Antibody Fv variants against a DUF433 protein

The target was a DUF433 domain-containing protein from Actinomycetes.

Target sequence: MNHPAPAFGVPAPVVAHLSPPQRRYPRDTPLLERIVVDPEIVHGRPVVRGTRMRVADVLALLAAGSSVAEILEDYPYLTEDDIRACLQYAAAQVDHAILITS

Starting Fv, with the heavy chain (HC) and light chain (LC) each numbered sequentially: VH: QVQLQESGPGLVAPSQSLSITCTVSGFSLLPYPLNWVRQPPGKGLEWLGMILVDLDTAYNSALKSRLSISKDNSKSQVFLKMNSLHTDDTARYYCARSRSRRFDYWGQGTTLTVSS VL: DIVLTQSPASLSASVGETVTITCRASGNIDTYLAWYQQKQGKSPQLLVYSASKLKDGVPSRFSGSGSGTQYSLKINSLQPEDFGSYYCQHRSGTEWTFGGGTKLEIK

Co-folded model of the target and the binder:
């Protein structure tokens, strides 16, 4: 069962009716469908579907200077699109106005 | 500065279990695989296993039935447990951080002697 | 799985000499090979990865080469600090393997 990706700035997709875990996706599946928020998985942190790999973990590896190829060598159950999905998810999550009052 | 430091019991009787802790500092443990390697006196290096960022583990296939690796990211610690010790398990035990098919940082190692 | 066979097992040489240590893989490893130096009583330290890439800070007198199943570590103009043991390493899937080691001793 797939849910549409949430609107920008809206809570992450519902996971209650997920299909059995799969690491393959239909062609042209939106990247954000690869990211799941499930209270039962890593305390509700965003993860790559079918794994316990947090979006934050992927970002930390990239920030430490790992290339996509290096990450896929260490975590062969991930795909390049999973990493792109982590980047797209993070970009959406930080794309909010920040109000600063003096 | 990146540092890894092993601590363990030093001396253990045969048939008992080993528990060794690797404490890291100078980097976040979270994104890096951590490996255990041992070296018997006067012999070469033997990889034991690793724990990945997603808490998945992999082990040397010859030793898999006796090994367990876990970690606690909040304490910056990785743990090695080895059951059913033999005198042949006497060795220096290292933890090492890996990245892209290489170990870029090693601890100083801790010596385990298995003797009655 | 891949087995790494190092030769020679030990080697004596003098300061200023050039030595070559070899590592043979039981199957093609596509240059996925690292070399480590271990001085007596110390932890191993990375020298070379991807067969020929020097880790930052490693002197240029060290060089790695090879492809397929045959790999070498060359040390030009040996210095007193170069004596110790050398190990090759490969990772296949999720399992890491070390060669048996080469002990380099002062003559």
């Amino acid at each position: 069962m797939n849910h549409p990706a949430p609107a920008f700035g809206v809570p992450a997709p519902v996971v209650a009716h997920l299909s059995p875990p799969q690491r393959r996706y239909p062609r042209d599946t939106p990247l954000l469908e690869r990211i799941v928020v499930d209270p039962e998985i890593v305390h509700g942190r965003p993860v790559v579907r079918g794994t316990r790999m947090r979006v934050a973990d992927v970002l930390a590896l990239l920030a430490a200077g790992s290339s996509v190829a290096e990450i896929l060598e260490d975590y062969p159950y991930l795909t390049e699109d999973d990493i792109r999905a982590c980047l797209q998810y993070a970009a959406a999550q930080v794309d909010h106005a920040i109000l600063i009052t003096s | 500065q990146v540092q890894l430091q092993e601590s363990g019991p030093g001396l253990v009787a045969p048939s008992q279990s080993l528990s060794i802790t690797c404490t890291v500092s100078g980097f976040s443990l979270l994104p890096y695989p951590l490996n255990w390697v041992r070296q018997p006196p006067g012999k070469g290096l033997e990889w034991l296993g690793m724990i990945l960022v997603d808490l998945d583990t992999a082990y040397n296939s010859a030793l898999k039935s006796r090994l367990s690796i876990s970690k606690d990211n909040s304490k910056s610690q990785v743990f090695l447990k080895m059951n059913s010790l033999h005198t042949d398990d006497t060795a220096r035990y290292y933890c090492a951080r890996s990245r892209s098919r290489r170990f870029d940082y090693w601890g100083q190692g801790t010596t385990l002697t298995v003797s009655s | 799985d891949i087995v790494l066979t190092q030769s020679p097992a030990s080697l004596s040489a003098s300061v200023g000499e050039t030595v070559t240590i070899t590592c043979r893989a039981s199957g093609n490893i596509d240059t996925y090979l690292a070399w480590y130096q271990q001085k007596q009583g110390k932890s191993p330290q990375l020298l070379v990865y991807s067969a020929s890439k020097l880790k930052d800070g490693v002197p240029s007198r060290f060089s790695g080469s090879g492809s397929g199943t045959q790999y070498s570590l060359k040390i030009n103009s040996l210095q007193p600090e170069d004596f110790g043991s050398y190990y090759c390493q490969h990772r296949s899937g999720t399992e890491w393997t070390f060669g048996g080691g080469t002990k380099l001793e002062i003559k």

All structures and outcomes below were predicted by a structural model and, though plausible, have not been verified by experiment.

Variant 1. HC L30Y ranked far better than the starting design and was carried forward. In CDR-H1, Leu30 had only grazed target Arg54 and Asp57. Tyr30 hydrogen-bonded to both and packed against target Ala60. A long aromatic side chain with a polar tip probably suited this spot, where charged residues lie beside a small hydrophobic patch of helix. New packing also appeared between HC Pro31 and target Ala64, HC Val53 and target Leu61, and HC Asp54 and target Met53.

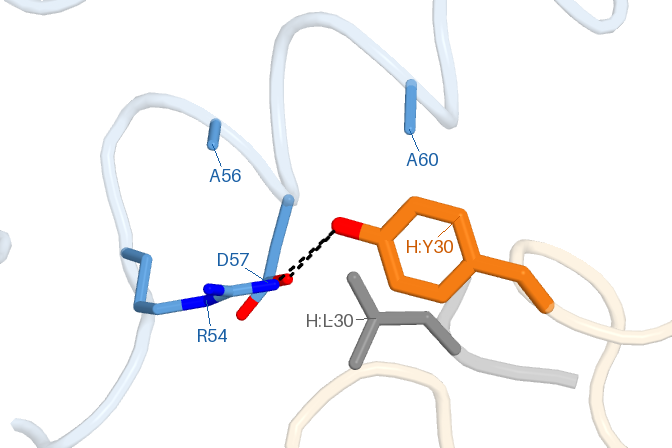
HC L30Y, with the old side chain in gray, the new one in orange, and target Arg54, Ala56, Asp57 and Ala60 in blue. Dashes in these pictures mark polar contacts in a single prediction; the discussion ignores those that don't recur across predictions.

Variant 2. With HC V53I added, the design ranked better and became the best design so far. Like valine, this CDR-H2 isoleucine packed against target Met53, Asp57, Leu61 and Tyr75 and made a backbone hydrogen bond to Tyr75. Since the partners were unchanged, its extra carbon may simply have filled this largely hydrophobic hollow more completely.

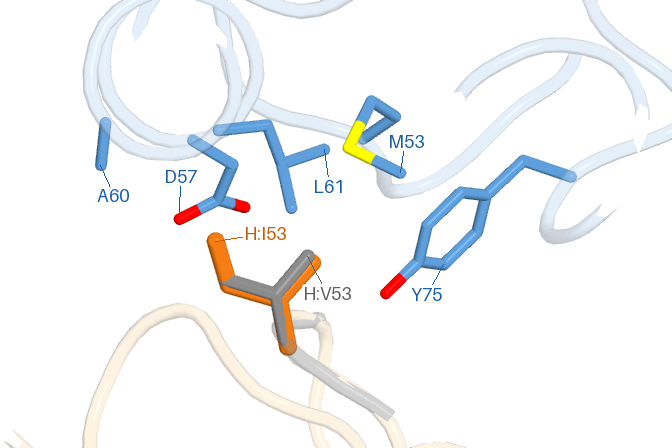
HC V53I among target Met53, Asp57, Ala60, Leu61 and Tyr75.

Variant 3. HC L52V/D54R ranked worse and was dropped. In CDR-H2, Val52 kept the packing against target Tyr75 and added Phe8. HC Asp54 had hydrogen-bonded to target Tyr77, whereas the arginine formed a salt bridge with target Asp57 and lay close to target Arg52 and Arg54. The pose shifted. Repulsion between like charges may have outweighed the new bridge, but the mutations were not tested separately.

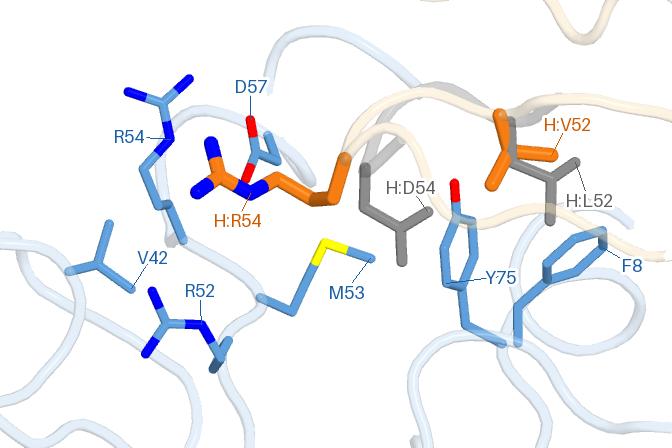
HC L52V/D54R near target Phe8, Arg52, Arg54, Asp57 and Tyr75, with the old binder laid onto the new pose.

Variant 4. HC R99Q, in CDR-H3, left the ranking about the same and was not kept. Arg99 had a salt bridge with target Glu70 and a hydrogen bond to the target Gly65 backbone; glutamine bonded to the target Ala64 backbone instead. HC Arg102 also lost its bridge to Glu70, while HC Ser100 moved its hydrogen bonding from target Glu73 to Glu70, perhaps in compensation.

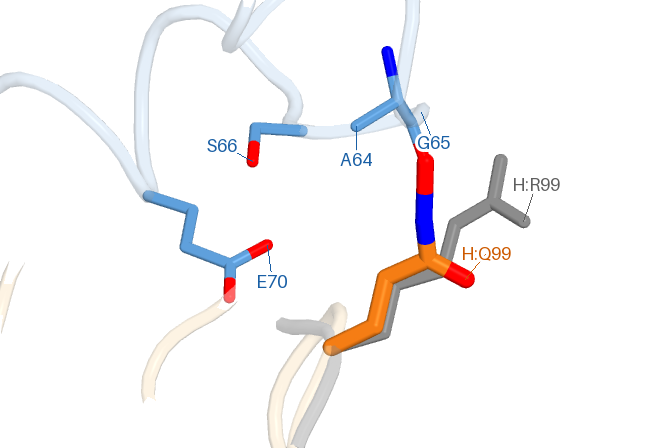
HC R99Q near target Ala64, Gly65 and Glu70, with the old binder laid onto the new pose.

Variant 5. HC R102K ranked about level with the best design so far, so arginine stayed. Lysine lost this CDR-H3 position's salt bridge with target Glu70 and found no lasting partner. HC Arg99 lost its own bridge but bonded to the target Ala64 backbone, and HC Ser100 again switched from target Glu73 to Glu70. These polar contacts seemed readily exchangeable.

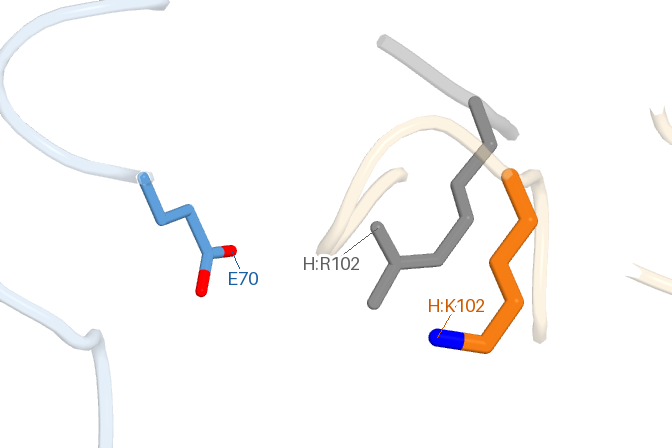
HC R102K beside target Glu70.

Variant 6. The ranking hardly moved with HC R101N, which was not carried forward. Arg101 in CDR-H3 had packed against target Glu73 and formed a salt bridge with it, while the shorter, neutral asparagine scarcely reached it. The bridge apparently added little, as is common when water competes for surface charges.

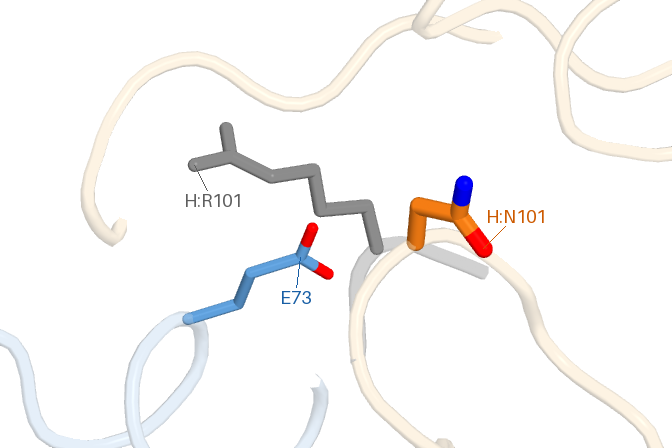
HC R101N beside target Glu73.

Variant 7. HC Y30H ranked worse, and tyrosine was retained. Histidine preserved the hydrogen bond to target Asp57 but lost the one to target Arg54, along with the packing against Ala60. Its smaller ring probably could not span the whole site.

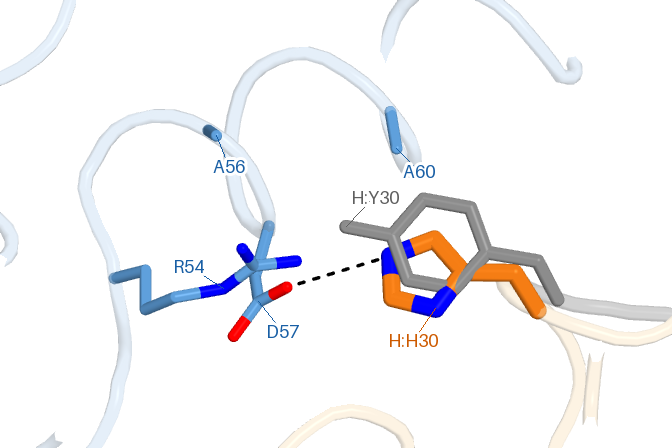
HC Y30H with target Arg54, Ala56, Asp57 and Ala60.

Variant 8. The pair HC Y30R/L52F ranked far worse and was discarded. Arg30 made a salt bridge with target Asp57, but gave up tyrosine's packing against target Ala60 and brought a positive charge next to target Arg54. HC Phe52 packed against target Tyr75 as leucine had. The contacts made position 30 the likelier cause, although this variant did not isolate it.

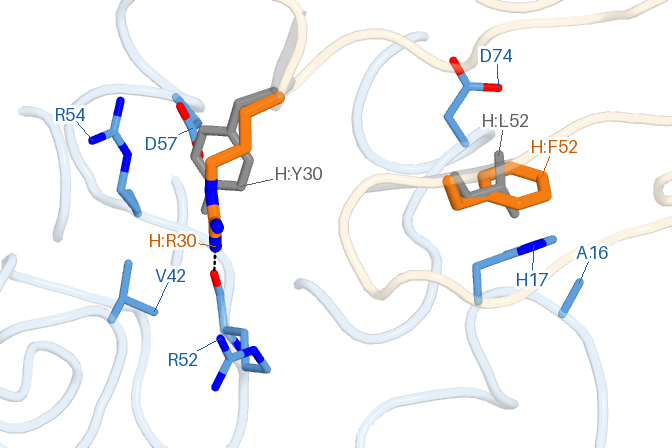
HC Y30R/L52F near target Arg52, Arg54, Asp57 and Asp74, with the old binder laid onto the new pose.

Variant 9. HC I53Y/D54S ranked far worse and was set aside. Ile53 had sat among target Met53, Asp57, Leu61 and Tyr75, and HC Asp54 had bonded to target Tyr77. The variant could not be placed reliably on the target, so its contacts were unknown. Tyrosine may have been too bulky for the hollow, and losing the aspartate may also have mattered.

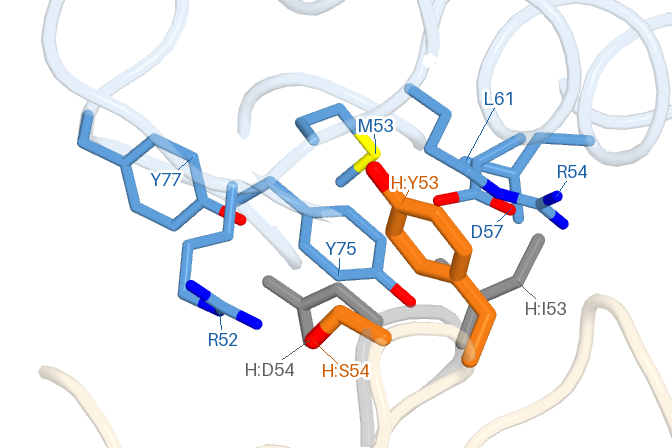
HC I53Y/D54S laid onto the earlier design's pose, with target Met53, Asp57, Leu61, Tyr75 and Tyr77.

Variant 10. With HC P31K, the design ranked far worse, and proline stayed. Pro31 in CDR-H1 had rested on target Ala60, Leu61 and Ala64, a nonpolar face of the helix. No dependable binding arrangement emerged for the lysine variant. A long, charged side chain would be expected to suit that face poorly, and proline may also have held the loop in shape.

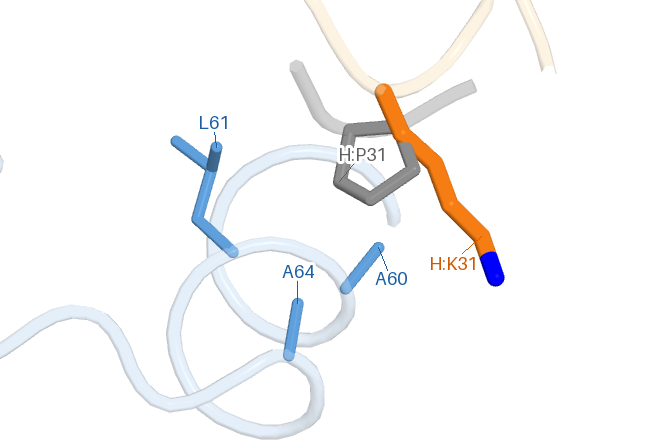
HC P31K with target Ala60, Leu61 and Ala64.

Variant 11. HC Y32I/I53L ranked far worse and was not kept. Tyr32 in CDR-H1 had packed against target Ala64 and hydrogen-bonded to its backbone, whereas isoleucine only brushed it. HC Leu53 kept the contacts with target Asp57, Leu61 and Tyr75 but lost Met53. The missing aromatic ring, the different branching at position 53, or both could have been responsible.

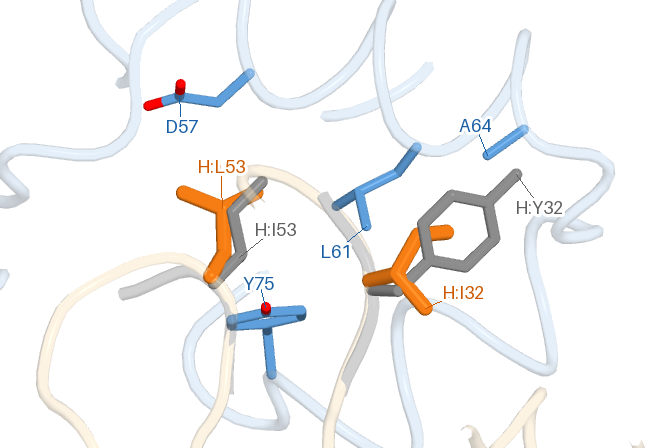
HC Y32I/I53L near target Asp57, Leu61, Ala64 and Tyr75, with the old binder laid onto the new pose.

Variant 12. LC R91Y ranked worse, leaving the best design so far unchanged. Arg91 in CDR-L3 had formed a salt bridge with target Asp74 and a hydrogen bond to its backbone. Tyrosine made only glancing contact with target Glu73 and Asp74, which suggested that this acidic end of the helix favored a positively charged partner.

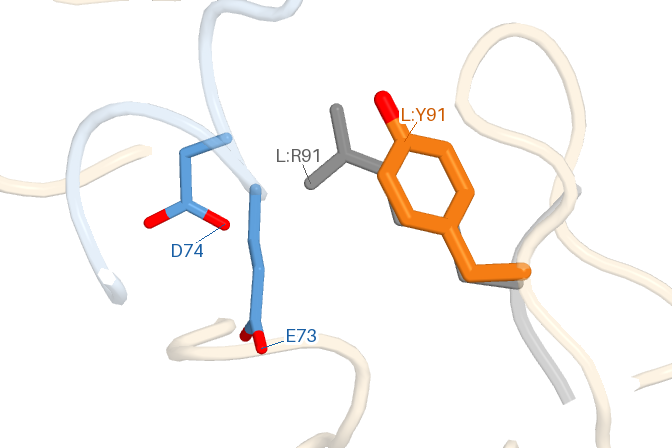
LC R91Y beside target Glu73 and Asp74.

Variant 13. The reversion HC Y30L ranked far worse and was dropped. Leucine could not make tyrosine's hydrogen bonds and merely skimmed target Arg54, Asp57 and Ala60. HC Leu52 gained packing against target Asp74, but CDR-H3 lost its salt bridges to target Glu70 and a hydrogen bond to Glu73. Tyrosine thus remained important with HC Ile53 in place.

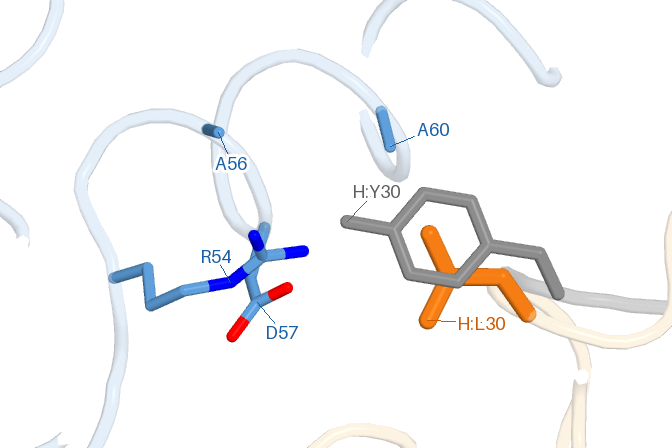
HC Y30L with target Arg54, Ala56, Asp57 and Ala60.

Variant 14. HC Y30D ranked far worse, so tyrosine again stayed. Aspartate lost the hydrogen bonds to target Arg54 and Asp57 and the packing against Ala60. It was probably too short, and its charge may have been unwelcome near Asp57. The pose shifted: HC Pro31 left target Ala64 and gained Asp57 and Tyr75, while HC Tyr32 replaced HC Ile53 against target Leu61.

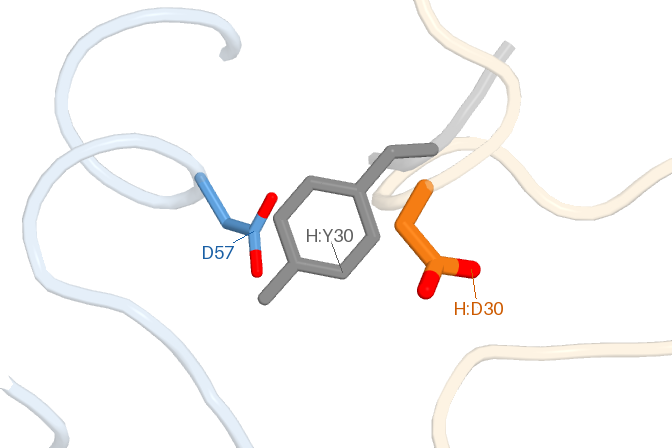
HC Y30D near target Asp57, with the old binder laid onto the new pose.

Variant 15. HC L52F/I53V ranked about the same as the best design so far and was not adopted. Phe52 packed against target Tyr75 as leucine had, HC Val53 kept all of isoleucine's partners, and HC Arg99 gained a hydrogen bond to the target Ala64 backbone. Because isoleucine had outranked valine in variant 2, phenylalanine may have offset a loss at position 53.

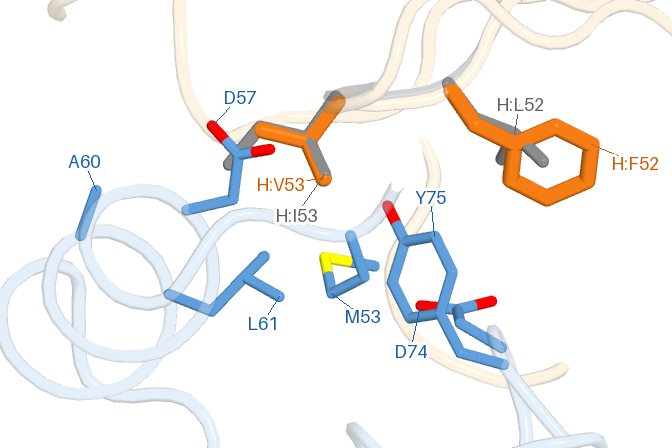
HC L52F/I53V among target Met53, Asp57, Leu61, Asp74 and Tyr75.

Variant 16. LC Y32K made no clear difference to the ranking and was left out. This CDR-L1 tyrosine had been in only marginal contact with target Glu73, and lysine formed no stable contact. Placing a positive charge near an acidic residue was not enough to create a salt bridge.

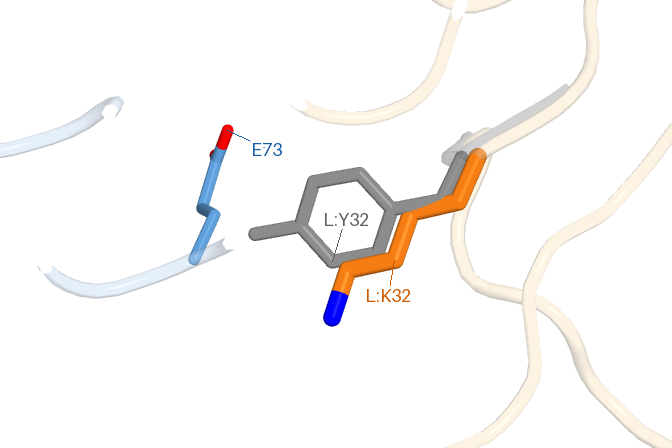
LC Y32K beside target Glu73.

Variant 17. HC L52F/S100Y ranked better, and both mutations were kept. Phe52 packed against target Asp74 as well as Tyr75. In CDR-H3, Ser100 had touched target Glu70 and hydrogen-bonded to Glu73 and Asp74; the tyrosine lay across target Ala69, Glu70 and Glu73, with a backbone hydrogen bond to Glu70. LC Tyr32 and LC Arg91 gained contacts with target Glu73, while HC Arg102 lost its salt bridge. The larger rings plausibly covered this helix more fully, though neither mutation was tested alone.

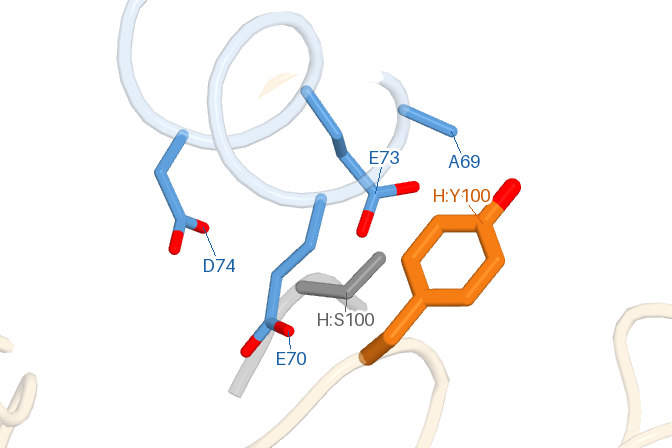
HC S100Y with target Ala69, Glu70, Glu73 and Asp74.

The best design overall was variant 17, which carried HC L30Y/L52F/V53I/S100Y and an unchanged LC. It ranked far better than the start, and its interface was predicted with confidence.

Final sequence: VH: QVQLQESGPGLVAPSQSLSITCTVSGFSLYPYPLNWVRQPPGKGLEWLGMIFIDLDTAYNSALKSRLSISKDNSKSQVFLKMNSLHTDDTARYYCARSRYRRFDYWGQGTTLTVSS VL: DIVLTQSPASLSASVGETVTITCRASGNIDTYLAWYQQKQGKSPQLLVYSASKLKDGVPSRFSGSGSGTQYSLKINSLQPEDFGSYYCQHRSGTEWTFGGGTKLEIK

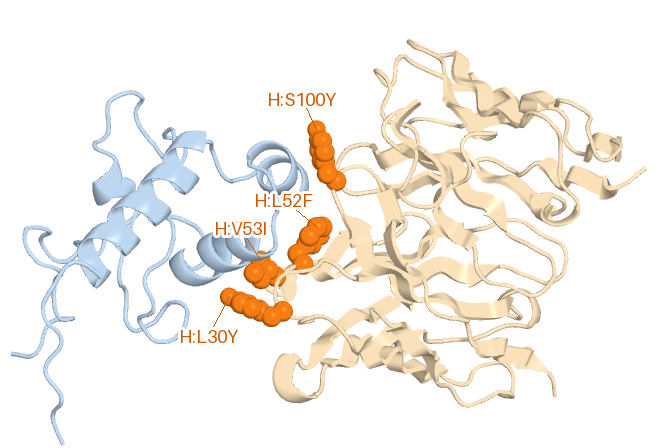
The final complex, with the target in pale blue, the binder in pale orange, and side chains that differ from the start as orange spheres.

On the target helix from Ala56 to Ala64, the predictions favored a close fit of uncharged side chains. HC position 30 did best with tyrosine, which hydrogen-bonded to target Arg54 and Asp57 while packing against Ala60. HC Pro31 covered the nonpolar face, HC Tyr32 lay against target Ala64, and HC Ile53 filled the hollow between target Met53, Leu61 and Tyr75. HC Asp54 supplied a hydrogen bond to target Tyr77.

Along the acidic target stretch from Ala69 to Tyr75, they favored arginine at LC 91 and the aromatic combination of HC Phe52 and Tyr100. The arginines at HC 99, 101 and 102 each tolerated the replacement tried, so a modelled salt bridge did not by itself mark an important position.

The predictions disfavored leucine, histidine or aspartate at HC 30, lysine at HC 31 and tyrosine at LC 91. Less certainly, because the mutations came in pairs, they argued against tyrosine or leucine at HC 53, isoleucine at HC 32, and arginine at HC 30 or 54, where pairing with target Asp57 also brought a positive charge close to target Arg54.